# Binder variants on the helical face of Cmr5

A tryptophan near the N-terminus stands out on the binding surface of Cmr5, a CRISPR type III-B/RAMP module-associated protein from Pseudomonadota. Its indole offers a broad face for packing and an NH for hydrogen bonding.

Target sequence: MRTMDQQRAEYAWEHVRGRCAKDYANLAKSMPAMVMTNGLMPTLAFLEGKGDAHHRRLLSDVLGWLIQRQILESEPDFRDAMEQLRKMSAREYQRATEETLAILKWIRHFADAVKE

Starting minibinder, 64 residues: SPESVKEFVRIGQKVLKSDISLRDAIIMMNEMYSIFTSKSNEKDQKEIEKINKSIIAELFKKHQ

The two are predicted to dock like this:
């Protein structure tokens, strides 16, 4: 049986491999601090608001993990994801934040390894 | 293929140079090993296995 960190590492590799642009890697590097400082919902809103390719990709990668973990219940439409987060209890929101930080660590690890 | 082996070496060397914990580095190498070997012929699997063992040994030395 795989540990949760092994599952996170597998997910991160599958979503980073082969075409990690330097911009995506640099973005991933800065996101944990933004989550810790501003919170999960403002960070996701920041990614959506920027709208360019690497911001959209990182947003999709994070939301996809939260769906896979069954923290979010639907496909990653940004409006739907934010509505689900808004309705969460404090405990559920903390869990979503912790899983986001955990997957960002692994995304950062692999993005750094594959960037030129 | 030879390109798959080269890519595994390149990524492994980047992991060795990274400022990450020994624990996380081992998890990374195990994931890459599993994925690269699952797509490789027997010859390349043995080469990747040899390289993986060498990188892991270097990781333990680096983190002594």
């Amino acid at each position: 049986m795989r540990t949760m960190d092994q599952q996170r590492a597998e997910y991160a590799w599958e979503h980073v491999r082969g075409r990690c642009a330097k911009d995506y890697a640099n973005l991933a590097k800065s996101m944990p601090a933004m989550v810790m400082t501003n919170g999960l919902m403002p960070t996701l809103a920041f990614l959506e608001g920027k709208g360019d390719a690497h911001h959209r990709r990182l947003l999709s990668d994070v939301l996809g993990w939260l769906i896979q973990r069954q923290i979010l219940e639907s496909e990653p439409d940004f409006r739907d994801a934010m509505e689900q987060l808004r309705k969460m209890s404090a405990r559920e929101y903390q869990r979503a934040t912790e899983e986001t930080l955990a997957i960002l660590k692994w995304i950062r690890h692999f993005a750094d390894a594959v960037k030129e | 293929s030879p390109e798959s082996v080269k890519e595994f070496v390149r990524i492994g060397q980047k992991v060795l140079k990274s400022d990450i914990s020994l624990r996380d580095a081992i998890i990374m190498m195990n994931e890459m090993y599993s994925i690269f070997t699952s797509k490789s012929n027997e010859k390349d699997q043995k080469e990747i296995e040899k390289i993986n063992k060498s990188i892991i040994a270097e990781l333990f030395k680096k983190h002594q």

That tryptophan, W13, shares the target site with W106, H109 and F110, bordered by charged residues. Each candidate is built on and compared with the template, meaning the best design so far. All structures and outcomes here are computed predictions, with no binding measured.

## Helix 1 and the target's C-terminus

The first candidate is R10->K, in binder helix 1, where the arginine forms a salt bridge with target E116. Predicted affinity is essentially unchanged, and the template stays. The lysine finds no lasting partner, which suggests that the bridge contributes little.

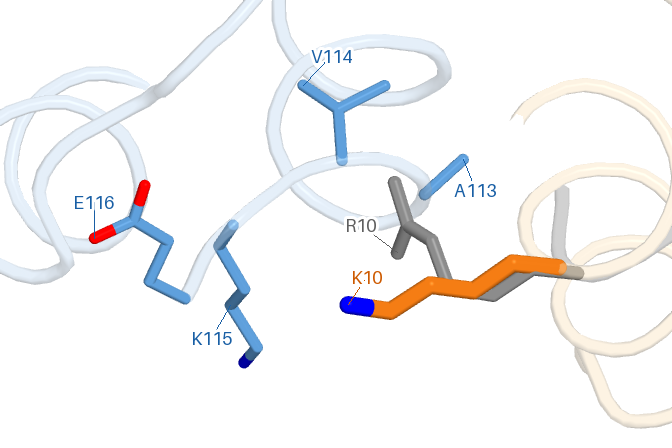
R10->K near target K115 and E116, with the old side chain gray, the new one orange and target residues blue. In every panel, a dashed line is a polar contact in that particular model; the text follows the consensus of the predictions, so the two can differ.

## The aromatic surface and its borders

I27->F + F36->L alters binder helix 2, where I27 rests against target Q6 and W106, and F36 against W13. Predicted affinity falls sharply. No reliable placement emerges, so crowding by the new ring and loss of the old one both remain possible causes.

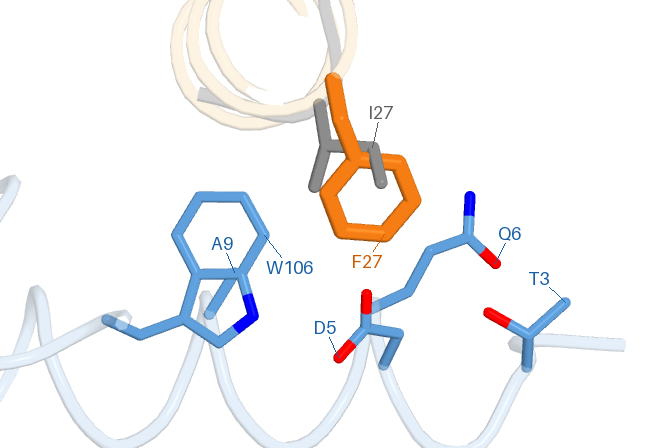
I27->F beside target Q6, A9 and W106.

In S1->N + M28->L, the terminal serine has no stable contact, while the helix 2 methionine nestles among target W106, H109 and F110. The candidate is predicted to bind much worse, with no dependable bound structure. Branched leucine may fit these rings less well than flexible methionine, though it is not tested alone.

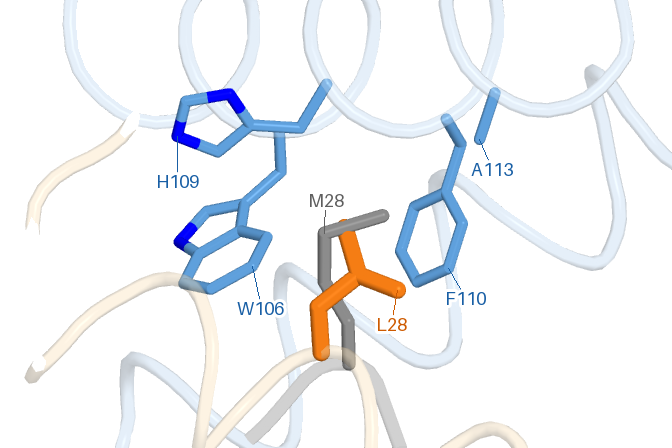
M28->L among target W106, H109 and F110.

V15->R + D24->E changes a helix 1 valine that grazes target A113 and a helix 2 aspartate that pairs with target K105, lies against W106 and H109, and hydrogen-bonds to H109. Predicted affinity drops steeply, and the docking is uncertain. Glutamate may be too long for that network, or the bulky arginine may interfere.

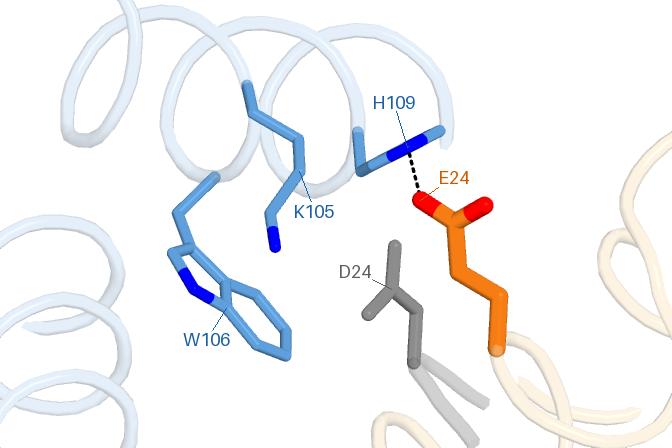
D24->E facing target K105, W106 and H109.

Next is I20->A + E31->K. Binder loop residue I20 leans on target H109, while E31 in helix 2 forms a salt bridge with target R2 and sits against A9 and the like-charged E10. The pair is predicted to bind far worse. Without a trustworthy complex, lost loop packing and repulsion from target R2 are only plausible explanations.

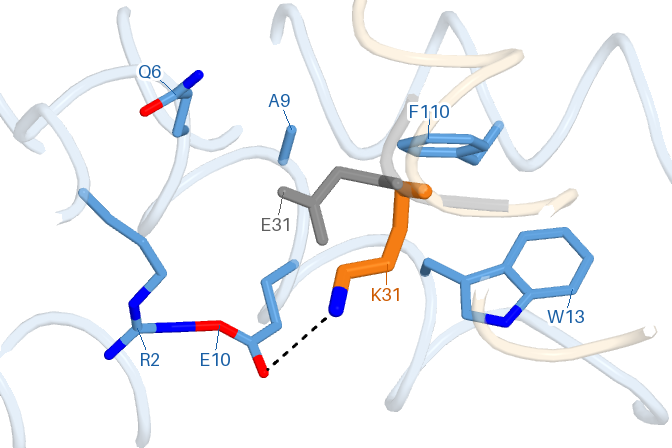
E31->K near target R2, A9 and E10.

R10->I + I20->S replaces the binder's partners for target E116 and H109, respectively. The fall in predicted affinity is large, and the binding mode is unresolved. Since the E116 bridge appears dispensable, suspicion leans toward the small, polar serine in the loop.

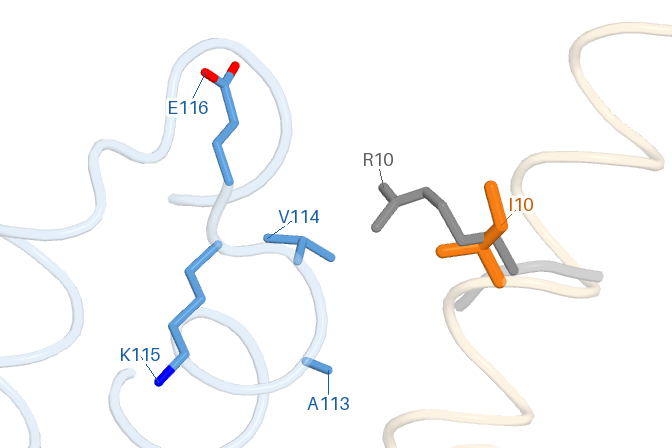
R10->I beside target V114, K115 and E116.

M28->L + N30->E changes the methionine against target W106, H109 and F110, along with a helix 2 asparagine that has no regular partner. Predicted affinity falls heavily, leaving no credible arrangement. Leucine is common to this candidate and the one carrying S1->N, making it the likelier cause.

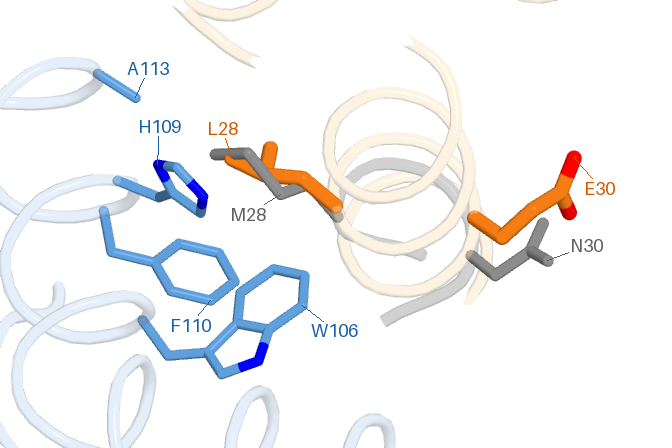
M28->L + N30->E with target W106, H109 and F110.

## Helix 1 and the adjoining loop

V15->Y + I20->N swaps the valine brushing target A113 and the isoleucine resting on H109. This candidate is predicted to bind much worse and cannot be placed reliably, so the starting design remains the template. Alanine, serine and asparagine all offer less hydrophobic surface at binder position 20, a possible shared weakness.

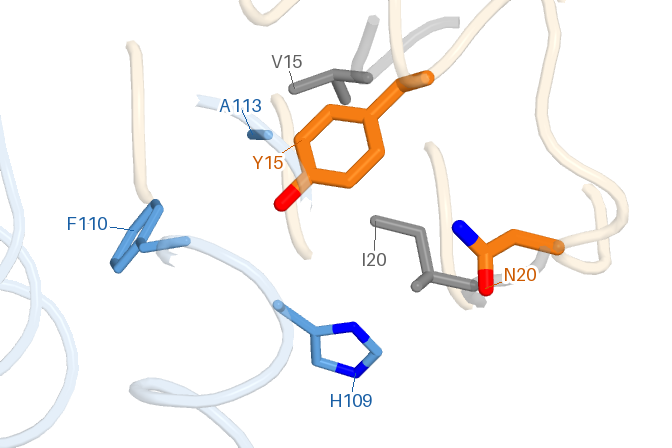
V15->Y + I20->N near target H109, F110 and A113.

P2->G + K14->W changes a proline with no persistent contact and a helix 1 lysine that touches target A113 and hydrogen-bonds to the K115 backbone. Predicted affinity rises, and both mutations enter the template. The tryptophan lies across target H109, D112 and A113, with a hydrogen bond to D112. That wider coverage may explain the gain, although glycine could matter without engaging the target.

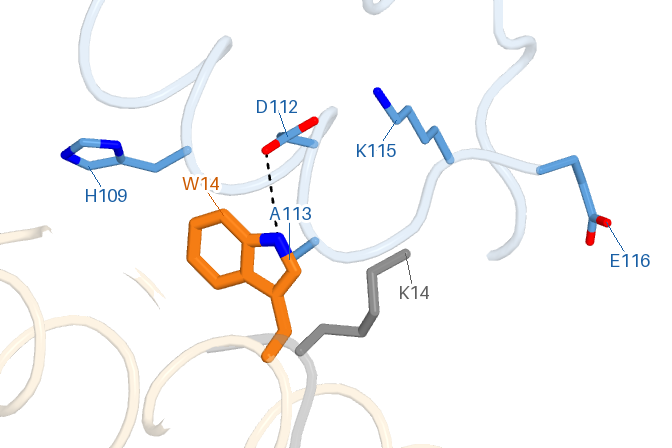
K14->W beside target H109, D112 and A113.

## The middle of helix 2

D24->M + M32->W replaces the aspartate engaging target K105, W106 and H109, and a methionine now lying against W13 and F110. Predicted affinity falls a long way, with no clear bound position. Methionine cannot reproduce the salt bridge, and tryptophan may be too large for its space.

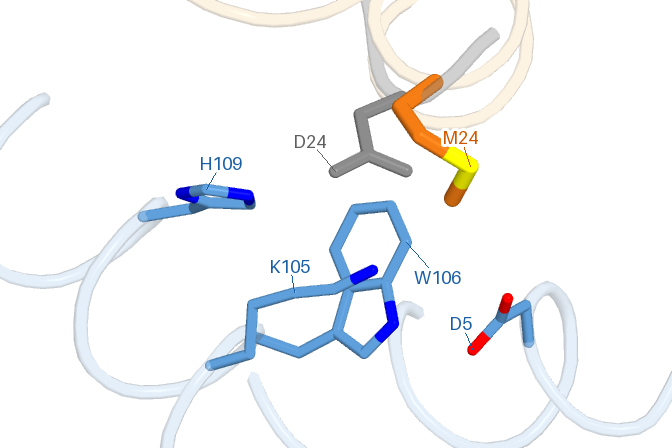
D24->M overlaid on the template's pose, near target K105, W106 and H109.

For R10->Y + M28->T, the template's arginine hydrogen-bonds to the backbone of target K115, and its methionine still meets W106, H109 and F110. The result is predicted to bind far worse, and its geometry is unreliable. Threonine is probably too short and polar to fill the methionine's place, though tyrosine may contribute.

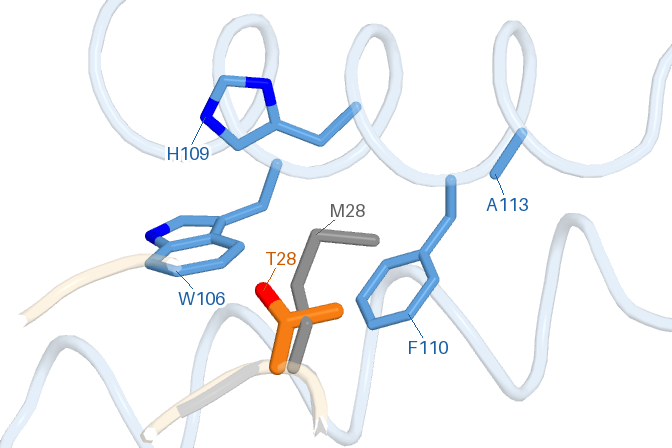
M28->T superimposed on the template's pose, among target W106, H109 and F110.

E31->V alone removes the glutamate that pairs with target R2 but presses against acidic E10. Predicted affinity rises strongly, and this becomes the template. Valine settles against target A9 and E10, while binder I27 gains contact with target D5. Relieving repulsion with a compact nonpolar group appears to outweigh the lost bridge. The earlier lysine also removed the acid, but introduced a positive charge and came with I20->A.

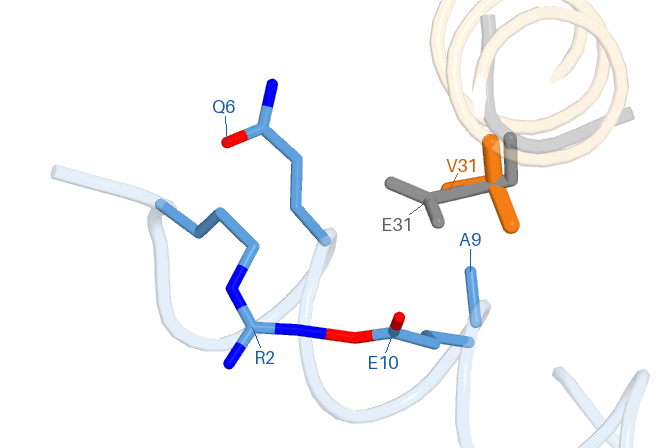
E31->V facing target R2, A9 and E10.

I27->E + M28->T changes neighbors that together cover target D5, Q6, W106, H109 and F110. Predicted affinity plunges, and no convincing complex forms in the model. Both mutations reduce hydrophobic surface, and the glutamate may also be repelled by target D5.

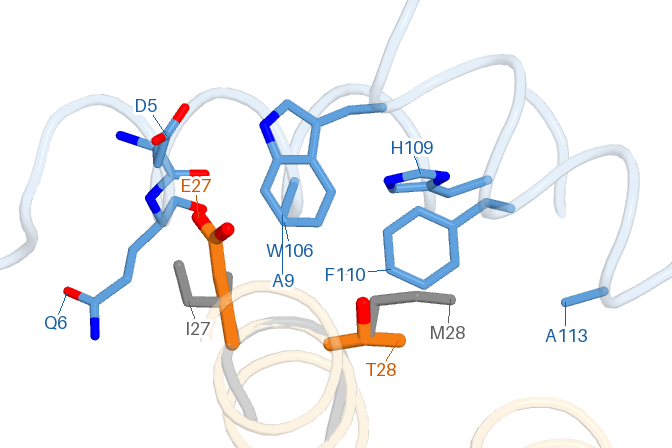
I27->E + M28->T laid onto the template's pose, near target D5, W106 and F110.

## Around target W13 and R17

K39->E reverses a helix 2 charge that sits close to the similarly positive target R17. Predicted affinity holds about level, so the template keeps lysine. Glutamate forms a salt bridge with target R17 but also approaches E14, and attraction and repulsion may cancel.

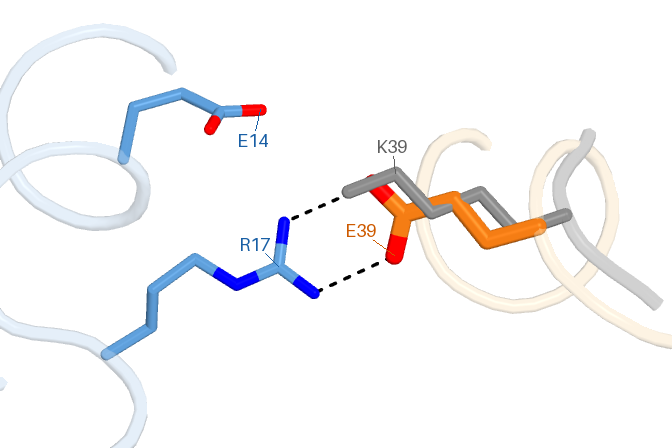
K39->E near target E14 and R17.

W14->K + I35->S restores lysine where the binder's tryptophan covers target H109, D112 and A113, and replaces a helix 2 isoleucine resting on target W13. The candidate is predicted to bind better and becomes the template. Lysine touches only A113, but serine stays against target W13 and hydrogen-bonds to both W13 and R17. Binder V31 also reaches target W13 and F110. These additions plausibly outweigh the reduced helix 1 coverage, although neither mutation is isolated.

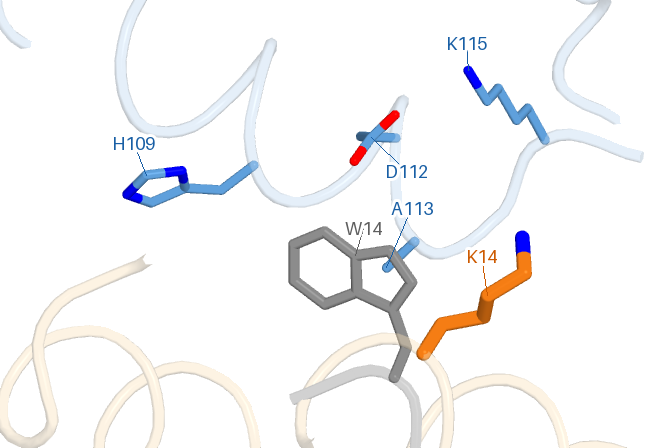
W14->K beside target H109, D112 and A113.

In I11->V + R23->S, the helix 1 isoleucine contacts target W13, A113 and V114, while the helix 2 arginine pairs with target D5 near the like-charged K105. Predicted affinity barely moves, and neither mutation is kept. Valine retains A113 and V114, and serine has no stable partner. The lost contacts may be minor, or offset by less repulsion from target K105.

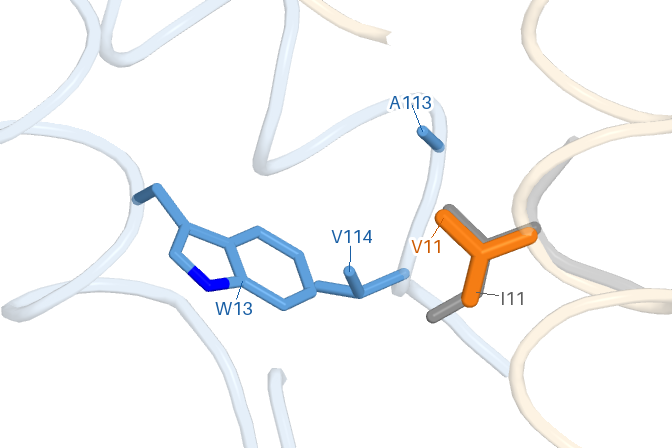
I11->V near target W13, A113 and V114.

## The pocket at target W106, H109 and F110

M28->F + S35->E replaces the methionine in this pocket and the serine bonded to target W13 and R17. Predicted affinity falls greatly. Phenylalanine touches target H109, F110 and A113 but misses W106. Glutamate pairs with target R17 but lacks the hydrogen bond to W13, and binder R10 and I11 lose contacts too. The larger side chains may shift how the binder sits.

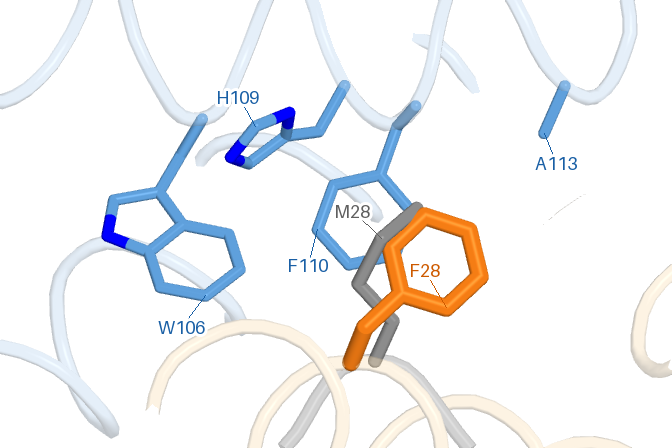
M28->F among target W106, H109, F110 and A113.

S18->Y + M28->L changes a loop serine that skims target D112, together with the same pocket methionine. This candidate is predicted to bind worse, and the template stands. Tyrosine hydrogen-bonds to target D112 and the A113 backbone, and leucine keeps the methionine's partners, so these contacts do not explain the decline. Losses elsewhere may matter, including binder R10's bond to the target V114 backbone and binder I11's contact with target W13.

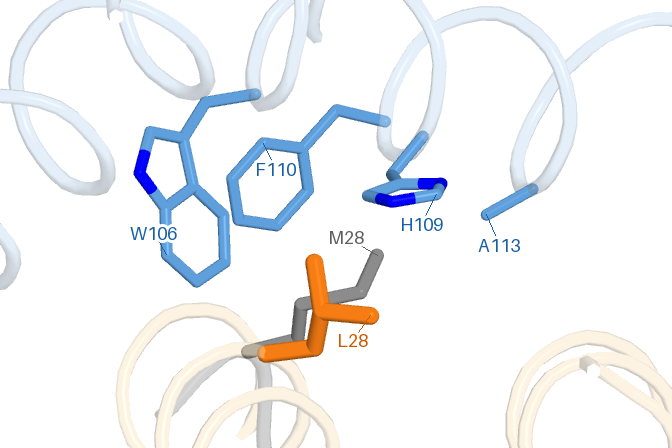
M28->L facing target W106, H109 and F110.

## The whole interface

The best design carries P2->G + E31->V + I35->S. It is predicted to bind far better than the start, with a confidently modelled interface.

Final sequence: SGESVKEFVRIGQKVLKSDISLRDAIIMMNVMYSSFTSKSNEKDQKEIEKINKSIIAELFKKHQ

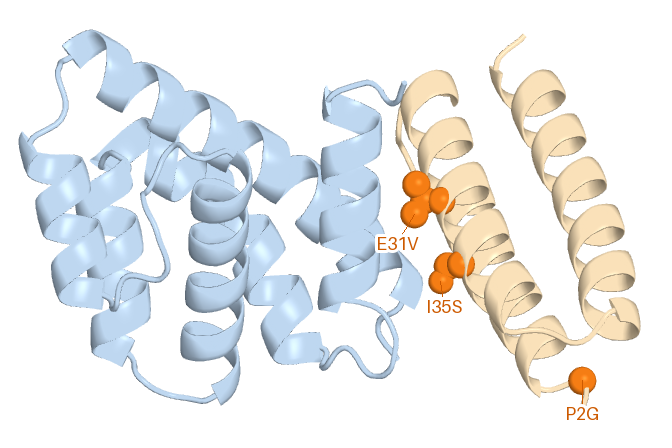
The final complex, with the target pale blue, the binder pale orange and side chains that differ from the start as orange spheres.

The predictions favor a binder whose helix 2 covers the target's aromatic surface. Flexible M28 fits among target W106, H109 and F110, and short, acidic D24 engages target K105 and H109. Hydrophobic binder residues surround them: I20 on target H109, I27 on W106, and M32 and F36 on W13. Support for these preferences comes from paired mutations, so their individual weights are uncertain.

The clearest preference is for compact, nonpolar valine at binder position 31, avoiding an acid beside target E10. A small hydrogen-bonding residue at position 35 appears to suit target W13 and R17, while peripheral salt bridges from binder positions 10, 23 and 39 seem to add little. The predictions argue against replacing M28 with leucine, threonine or phenylalanine, lengthening or neutralizing D24, and making I20 small or polar.